Student: The target is a RimI-like ribosomal protein S18 acetylase from Methylobacterium: MTTNTASIRRARLADAADLSAVFDAAWREAYQGVIPGLALERFLARRGPATWRAMIGGGRGLAVVAFGDRLAGYAAYGRARDRTMRADGEIDELYIAPEFQGLGLGTRLFRAVRNDLIDRGLTRIGVWALADNARACAFYEGLGGVAGPDSVERVSGIGLPKVGYLFT

The starting minibinder is: MSEEMEEELEELKRFAEDKEELKRMLGILLEALEEYVGSPEEARVVIRFVKENFDEDDKTAKEAIKKLEEYIKRHS

Modelled complex:
Amino acid sequence: MTTNTASIRRARLADAADLSAVFDAAWREAYQGVIPGLALERFLARRGPATWRAMIGGGRGLAVVAFGDRLAGYAAYGRARDRTMRADGEIDELYIAPEFQGLGLGTRLFRAVRNDLIDRGLTRIGVWALADNARACAFYEGLGGVAGPDSVERVSGIGLPKVGYLFT
Amino acid sequence: MSEEMEEELEELKRFAEDKEELKRMLGILLEALEEYVGSPEEARVVIRFVKENFDEDDKTAKEAIKKLEEYIKRHS
Repeated sequence: MTTNTASIRRARLADAADLSAVFDAAWREAYQGVIPGLALERFLARRGPATWRAMIGGGRGLAVVAFGDRLAGYAAYGRARDRTMRADGEIDELYIAPEFQGLGLGTRLFRAVRNDLIDRGLTRIGVWALADNARACAFYEGLGGVAGPDSVERVSGIGLPKVGYLFT
Repeated sequence: MSEEMEEELEELKRFAEDKEELKRMLGILLEALEEYVGSPEEARVVIRFVKENFDEDDKTAKEAIKKLEEYIKRHS
């Protein structure tokens, strides 16, 4: 038994609807009360299953964690594009749906993604977290991330401060 | 008016590692054109995005613009 409760794999096109649902749930939890509700719902609607199919099929790294027969979370990652982070690889998004939080799945997903990036020769890894998301910041700090540059994340035209975490 | 479409396209561009990934993403979206594009105005936003990000003689870009122009005719 390699794991009791979860498996981690690359996203497949057939995952698009389930990924859209995980995204909706996780982002509502993260951003409800942070951005206006109508703006959040419009963004979620624009990133529906068709958009998820495009993101999966485009070729950038997209991993999922399955818990039983359900998708519990995802991570988007690849070669770093943000020069201010001074990283080789980056994790763009890492989210666990609310009902699957507290089971260590985020840590397992992060480690699997980090291992994949390292196997590709991308050993300096950057991750962005909202500055006001204390749980996310504590998560990356607990994994050994070192706080670096600040920036701003735009969600439906609203700027949200974010902090970069480096892993070497 | 079409700010949501522009924001979505910029998000896809940021998600894409390079222009080849962006091109693949756009191709997949245009396979579901009627699902993704909700109006002629949104179609025109996508056309502008394609012209701004790909060479005018790119075969995939030309096919995309052709599909979008046909959409506009059907819904105008």

Where do they meet?

Tutor: The binder's first two helices cover a helical stretch of the target around T51, A54 and M55, reaching nearby loops and strands. Target arginines, including R42, R46, R47, R53, R60, R79 and R81, surround the site. Every structure here is modeled, so every binding effect is a prediction.

Student: How would you tag the binder mutant with L12W and E17R: better, worse or tie?

Tutor: Predicted far worse, with no reliable pose. L12, in helix 1, only grazes target T51 and M55, while loop residue E17 forms a salt bridge with target R79. Tryptophan may crowd the interface and arginine may be repelled, but their effects can't be separated.

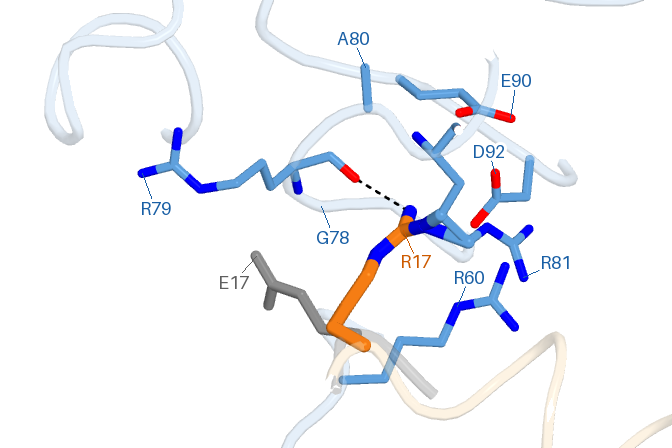
E17R near target R60, R79 and R81, with the old side chain gray, the new one orange and target residues blue. Here and below, any dashes link polar atoms that lie close in one sampled model; the discussion ignores those that don't recur across predictions.

Student: If E17Q were built, would it beat the working design?

Tutor: Probably not; they're predicted about even. Glutamine gives up the salt bridge but rests against target R60, R79 and R81 and hydrogen-bonds to R79's backbone, which may compensate. E17 stays.

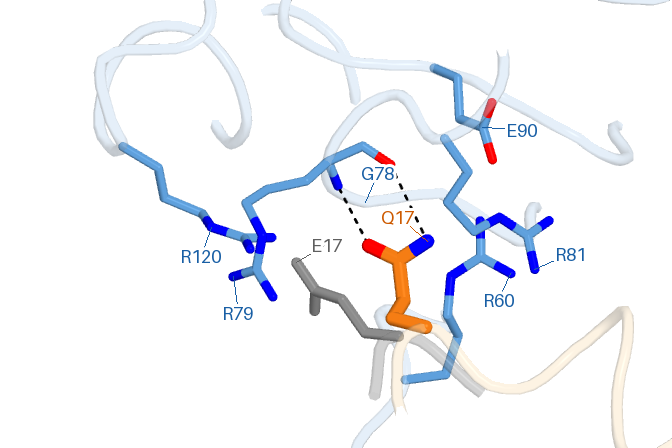
E17Q beside target R60, R79 and R81.

Student: Quick check on A32E: gain, loss or wash?

Tutor: A predicted loss. In helix 2, alanine has no steady target contact, whereas glutamate touches target A50 and pairs with R53. However, binder E17 loses its bridge to target R79, so the gain may be offset elsewhere.

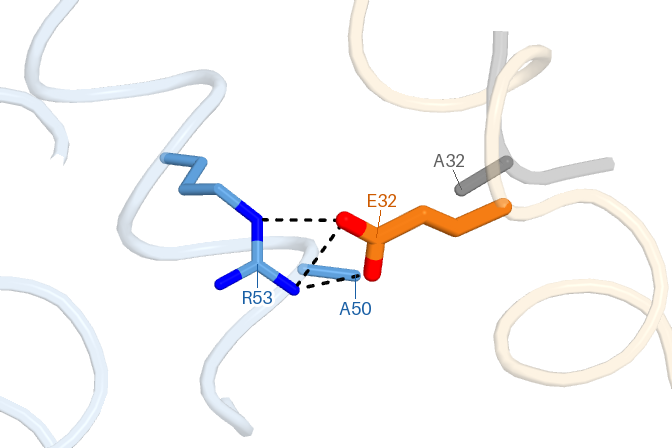
A32E beside target A50 and R53.

Student: Your verdict on L12M with I28Q: help, hindrance or neither?

Tutor: A hindrance to predicted binding. M12 merely brushes target A54. In helix 2, Q28 meets the same target residues as isoleucine, R53, A54 and G57. A polar amide may suit that patch less, though either mutation could be responsible.

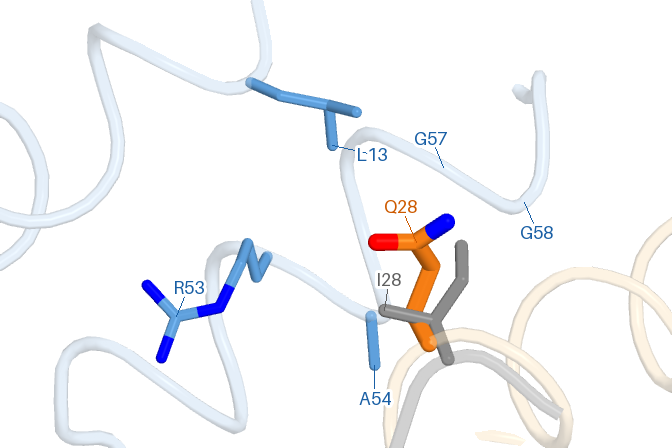
I28Q against target R53, A54 and G57.

Student: Does E11F outperform the working design?

Tutor: Yes, it's predicted to, and it becomes the working design. In helix 1, E11 pairs with target R47 but sits near the like-charged E93. Phenylalanine instead packs against R47 and M55. Removing repulsion and adding nonpolar contact plausibly outweigh the lost bridge. Binder Y36 also gains contact with target R46.

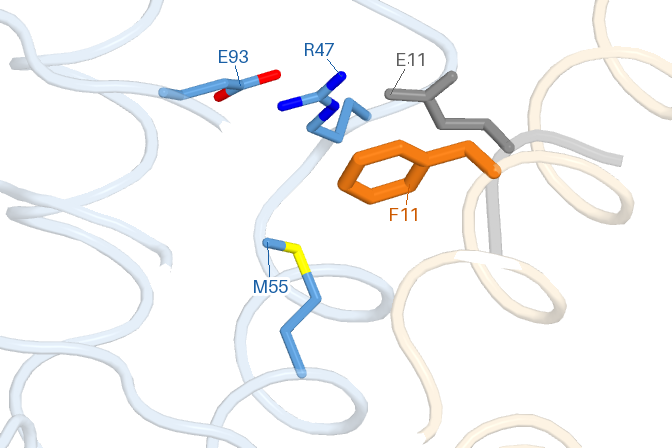
E11F among target R47, M55 and E93.

Student: Better, worse or tie for F15Y with R24K?

Tutor: Predicted better, so both carry forward. Tyrosine, in helix 1, keeps phenylalanine's packing on target M55 and R60, loses A76, and shifts its backbone hydrogen bond from R60 to R81. In helix 2, lysine rests on target G58, whose backbone the arginine hydrogen-bonds to. This pair alone can't assign credit.

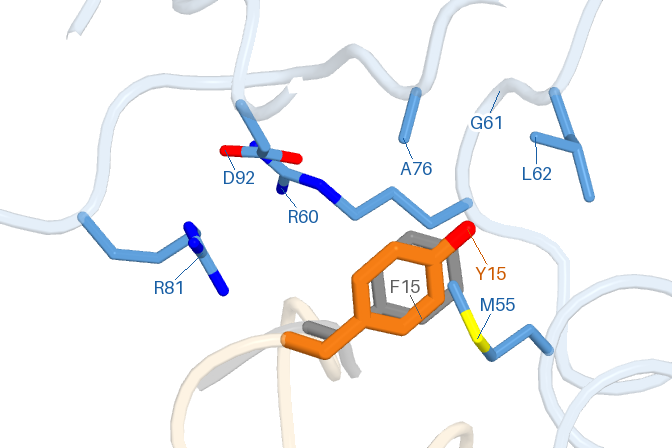
F15Y near target M55, R60, A76 and R81.

Student: Would E8V, if made, beat the working design?

Tutor: Probably not; it's expected to fall short. Here E8, in helix 1, lies against target R46, pairs with R47 and hydrogen-bonds to T51. Valine, short and nonpolar, keeps only the R46 contact.

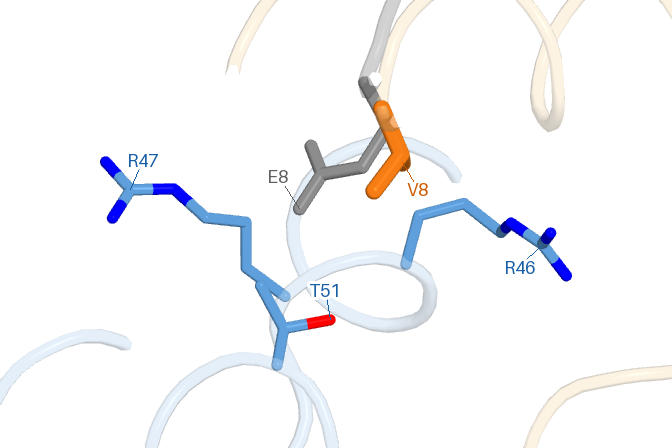
E8V near target R46, R47 and T51.

Student: Is I28V a gain, a loss or a wash?

Tutor: A computed loss. Valine, one carbon smaller, still touches target R53 and A54 but no longer G57, suggesting that isoleucine fills this spot better.

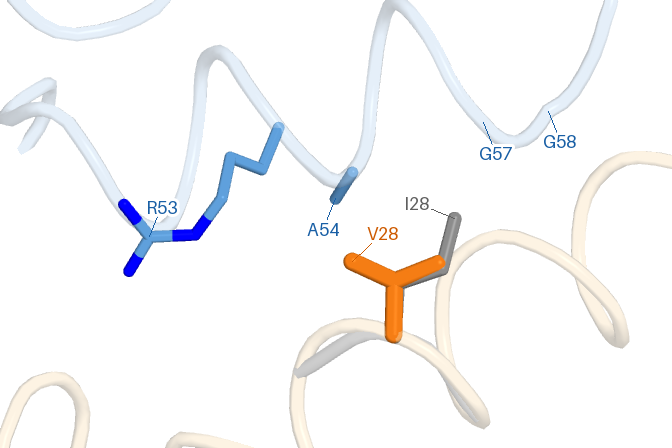
I28V near target R53, A54 and G57.

Student: Does reverting with Y15F help or hinder?

Tutor: It hinders predicted binding. Both rings cover target M55 and R60, while the backbone hydrogen bond returns from R81 to R60. With K24 unchanged, this isolates an advantage for tyrosine, though the contacts don't reveal what its hydroxyl does.

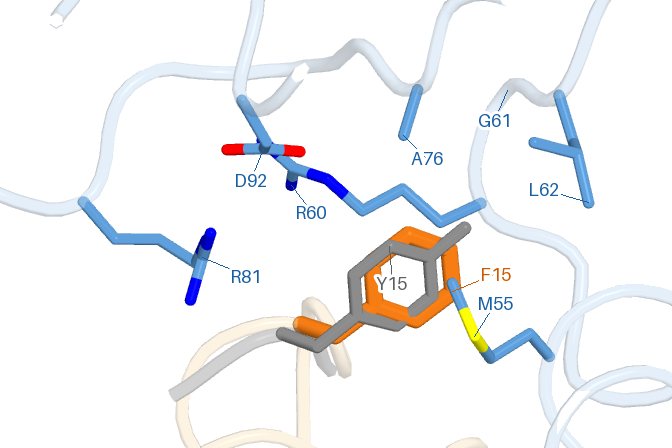
Y15F near target M55, R60 and R81.

Student: Does E21Q with L30I outperform the working design?

Tutor: In the prediction, yes, and both are kept. Both sit in helix 2. Q21 lies along target G58, G59 and R60 just as glutamate does, and neither residue at binder position 30 steadily touches the target. Binder E8 even loses its bridge to target R47, so the contacts leave this gain unexplained.

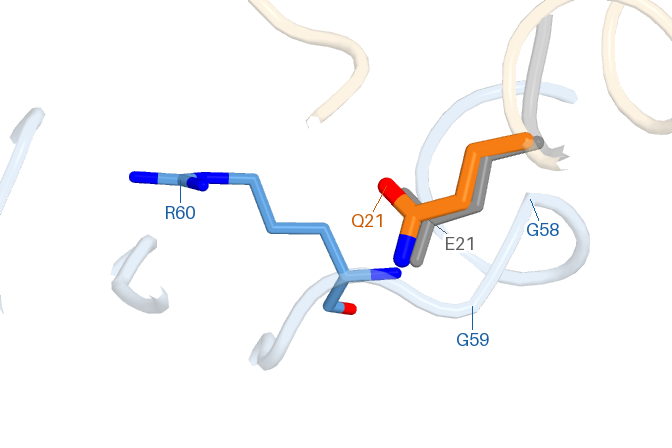
E21Q along target G58, G59 and R60.

Student: Which tag goes on F11L with M25L?

Tutor: Far worse, as modeled. L11 only skims target R47 and E153, losing the ring's packing on R47 and M55. In helix 2, L25 retains methionine's contacts with target A54 and G58. That points toward the missing ring, without isolating it.

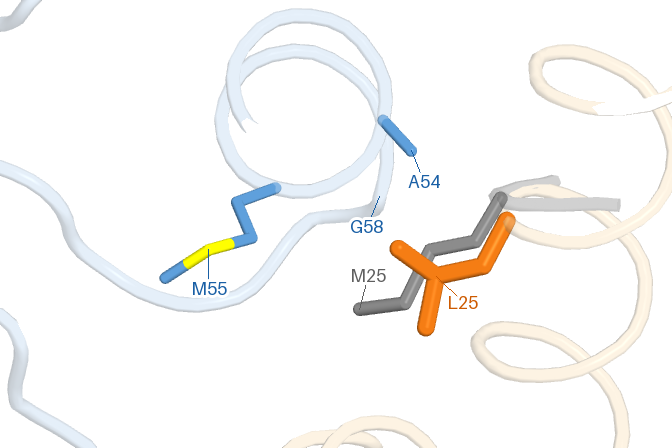
M25L near target A54, M55 and G58.

Student: Suppose E8V and S39G were built together. Would they beat the working design?

Tutor: Probably not; predicted binding is weaker. V8 loses glutamate's packing and hydrogen bond with target T51, and binder E4 loses its bridge to target R42. Loop position 39 has no steady target contact either way.

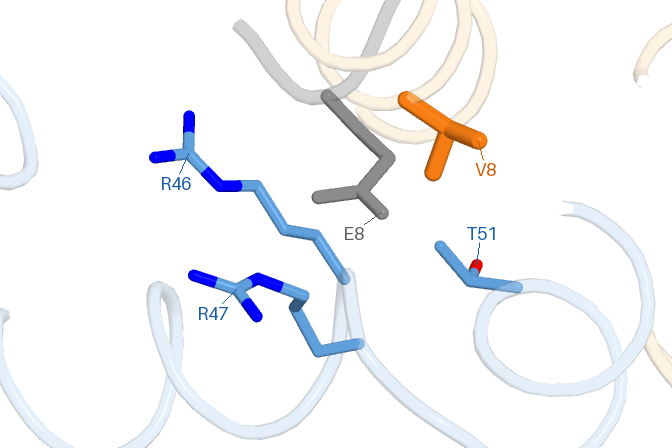
E8V beside target R46, R47 and T51.

Student: And E8V alone on this working design: gain, loss or wash?

Tutor: A large predicted loss. Valine again touches only target R46, and binder Y36 slips off target A50. E8 has no salt bridge to lose in this design, so its hold on target T51 probably matters.

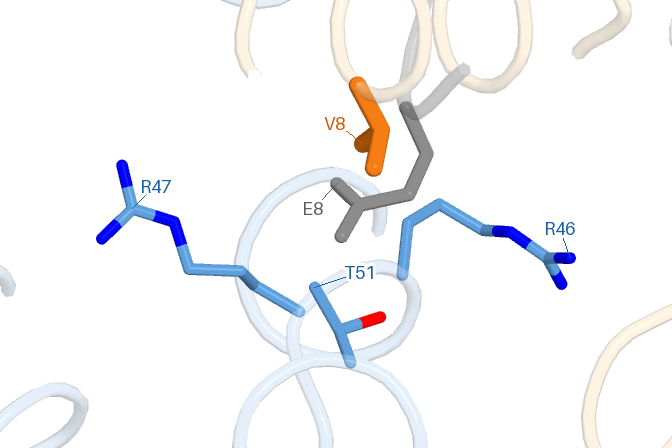
E8V with target R46, R47 and T51.

Student: What's the verdict on S2A with E8V?

Tutor: A predicted hindrance. Position 2, early in helix 1, makes no lasting target contact as serine or alanine, and V8 again misses target T51. The contacts don't explain why the drop is smaller than for E8V alone.

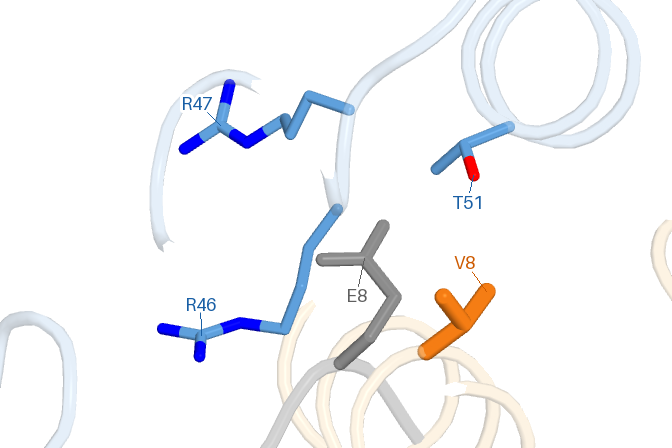
E8V next to target R46, R47 and T51.

Student: Does E8V with A32E outperform the working design?

Tutor: No, it's predicted to underperform. E32 turns alanine's glancing contact with target R53 into a salt bridge, but that apparently can't make up for V8 losing target T51.

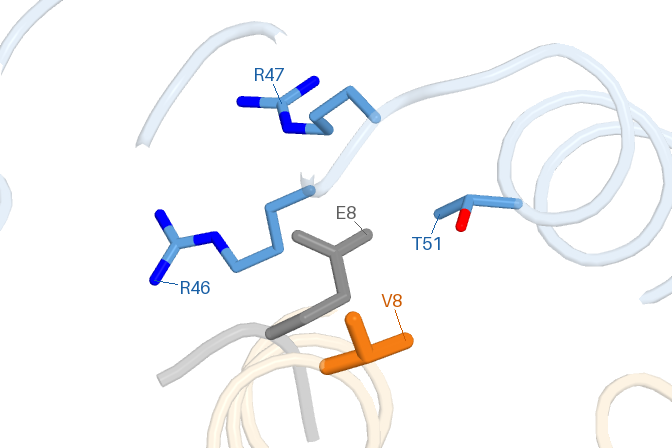
E8V shown with target R46, R47 and T51.

Student: Better, worse or tie for E8V with I28V?

Tutor: Predicted worse. V8 lacks the hydrogen bond to target T51, and binder Y36 loses its backbone bond to target R46. V28 does reach target R53, A54 and G57 this time, so losing G57 isn't inevitable with valine.

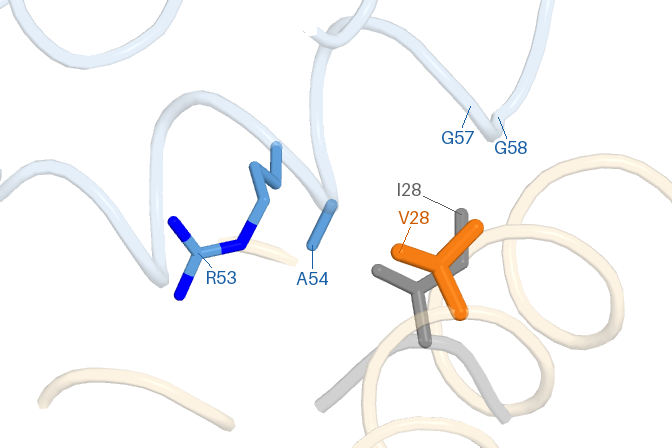
I28V against target R53, A54 and G57.

Student: If built, would Y15S with E17K beat the working design?

Tutor: Probably not; it's predicted far worse, and no dependable pose emerges. Serine removes the ring covering target M55, R60 and A76. Lysine puts positive charge where E17 now pairs with target R60 and hydrogen-bonds to R79's backbone. Either change could be disruptive.

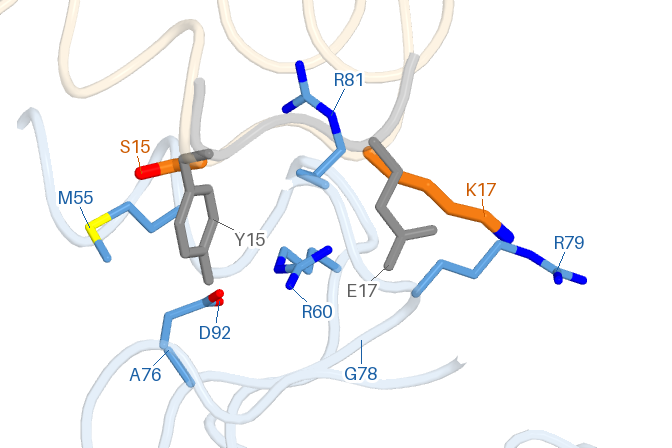
E17K and Y15S, laid onto the earlier design's pose, near target M55, R60, A76 and R79.

Student: Which design comes out best overall?

Tutor: The one carrying E11F, F15Y, E21Q, R24K and L30I. It has a confidently modeled interface and is predicted to bind far better than the start: MSEEMEEELEFLKRYAEDKEQLKKMLGILIEALEEYVGSPEEARVVIRFVKENFDEDDKTAKEAIKKLEEYIKRHS

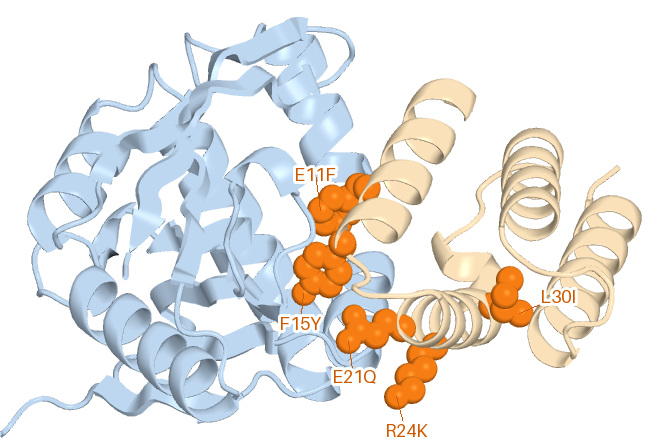
The final complex, with the target pale blue, the binder pale orange and side chains differing from the start as orange spheres.

Student: So what does this target want from a binder?

Tutor: The predictions favor aromatic rings around target M55: phenylalanine at binder position 11, also against target R47, and tyrosine at 15, also against target R60 and A76. They favor glutamate at 8, reaching target T51, and isoleucine at 28, which joins binder M25 and L29 over target A54. Position 17 accepts glutamate or glutamine. Binder E4, E35 and E42 pair with target R42, R53 and R46 respectively, though none is tested by mutation. Q21, K24 and I30 are retained without individual evidence.

The predictions argue against valine at 8 or 28 and, less directly because those mutations come in pairs, against losing either ring or putting positive charge at 17. Even on this arginine-rich surface, extra acid isn't automatically useful: glutamate at 32 adds a salt bridge without improving predicted binding, and position 11 does better with a ring.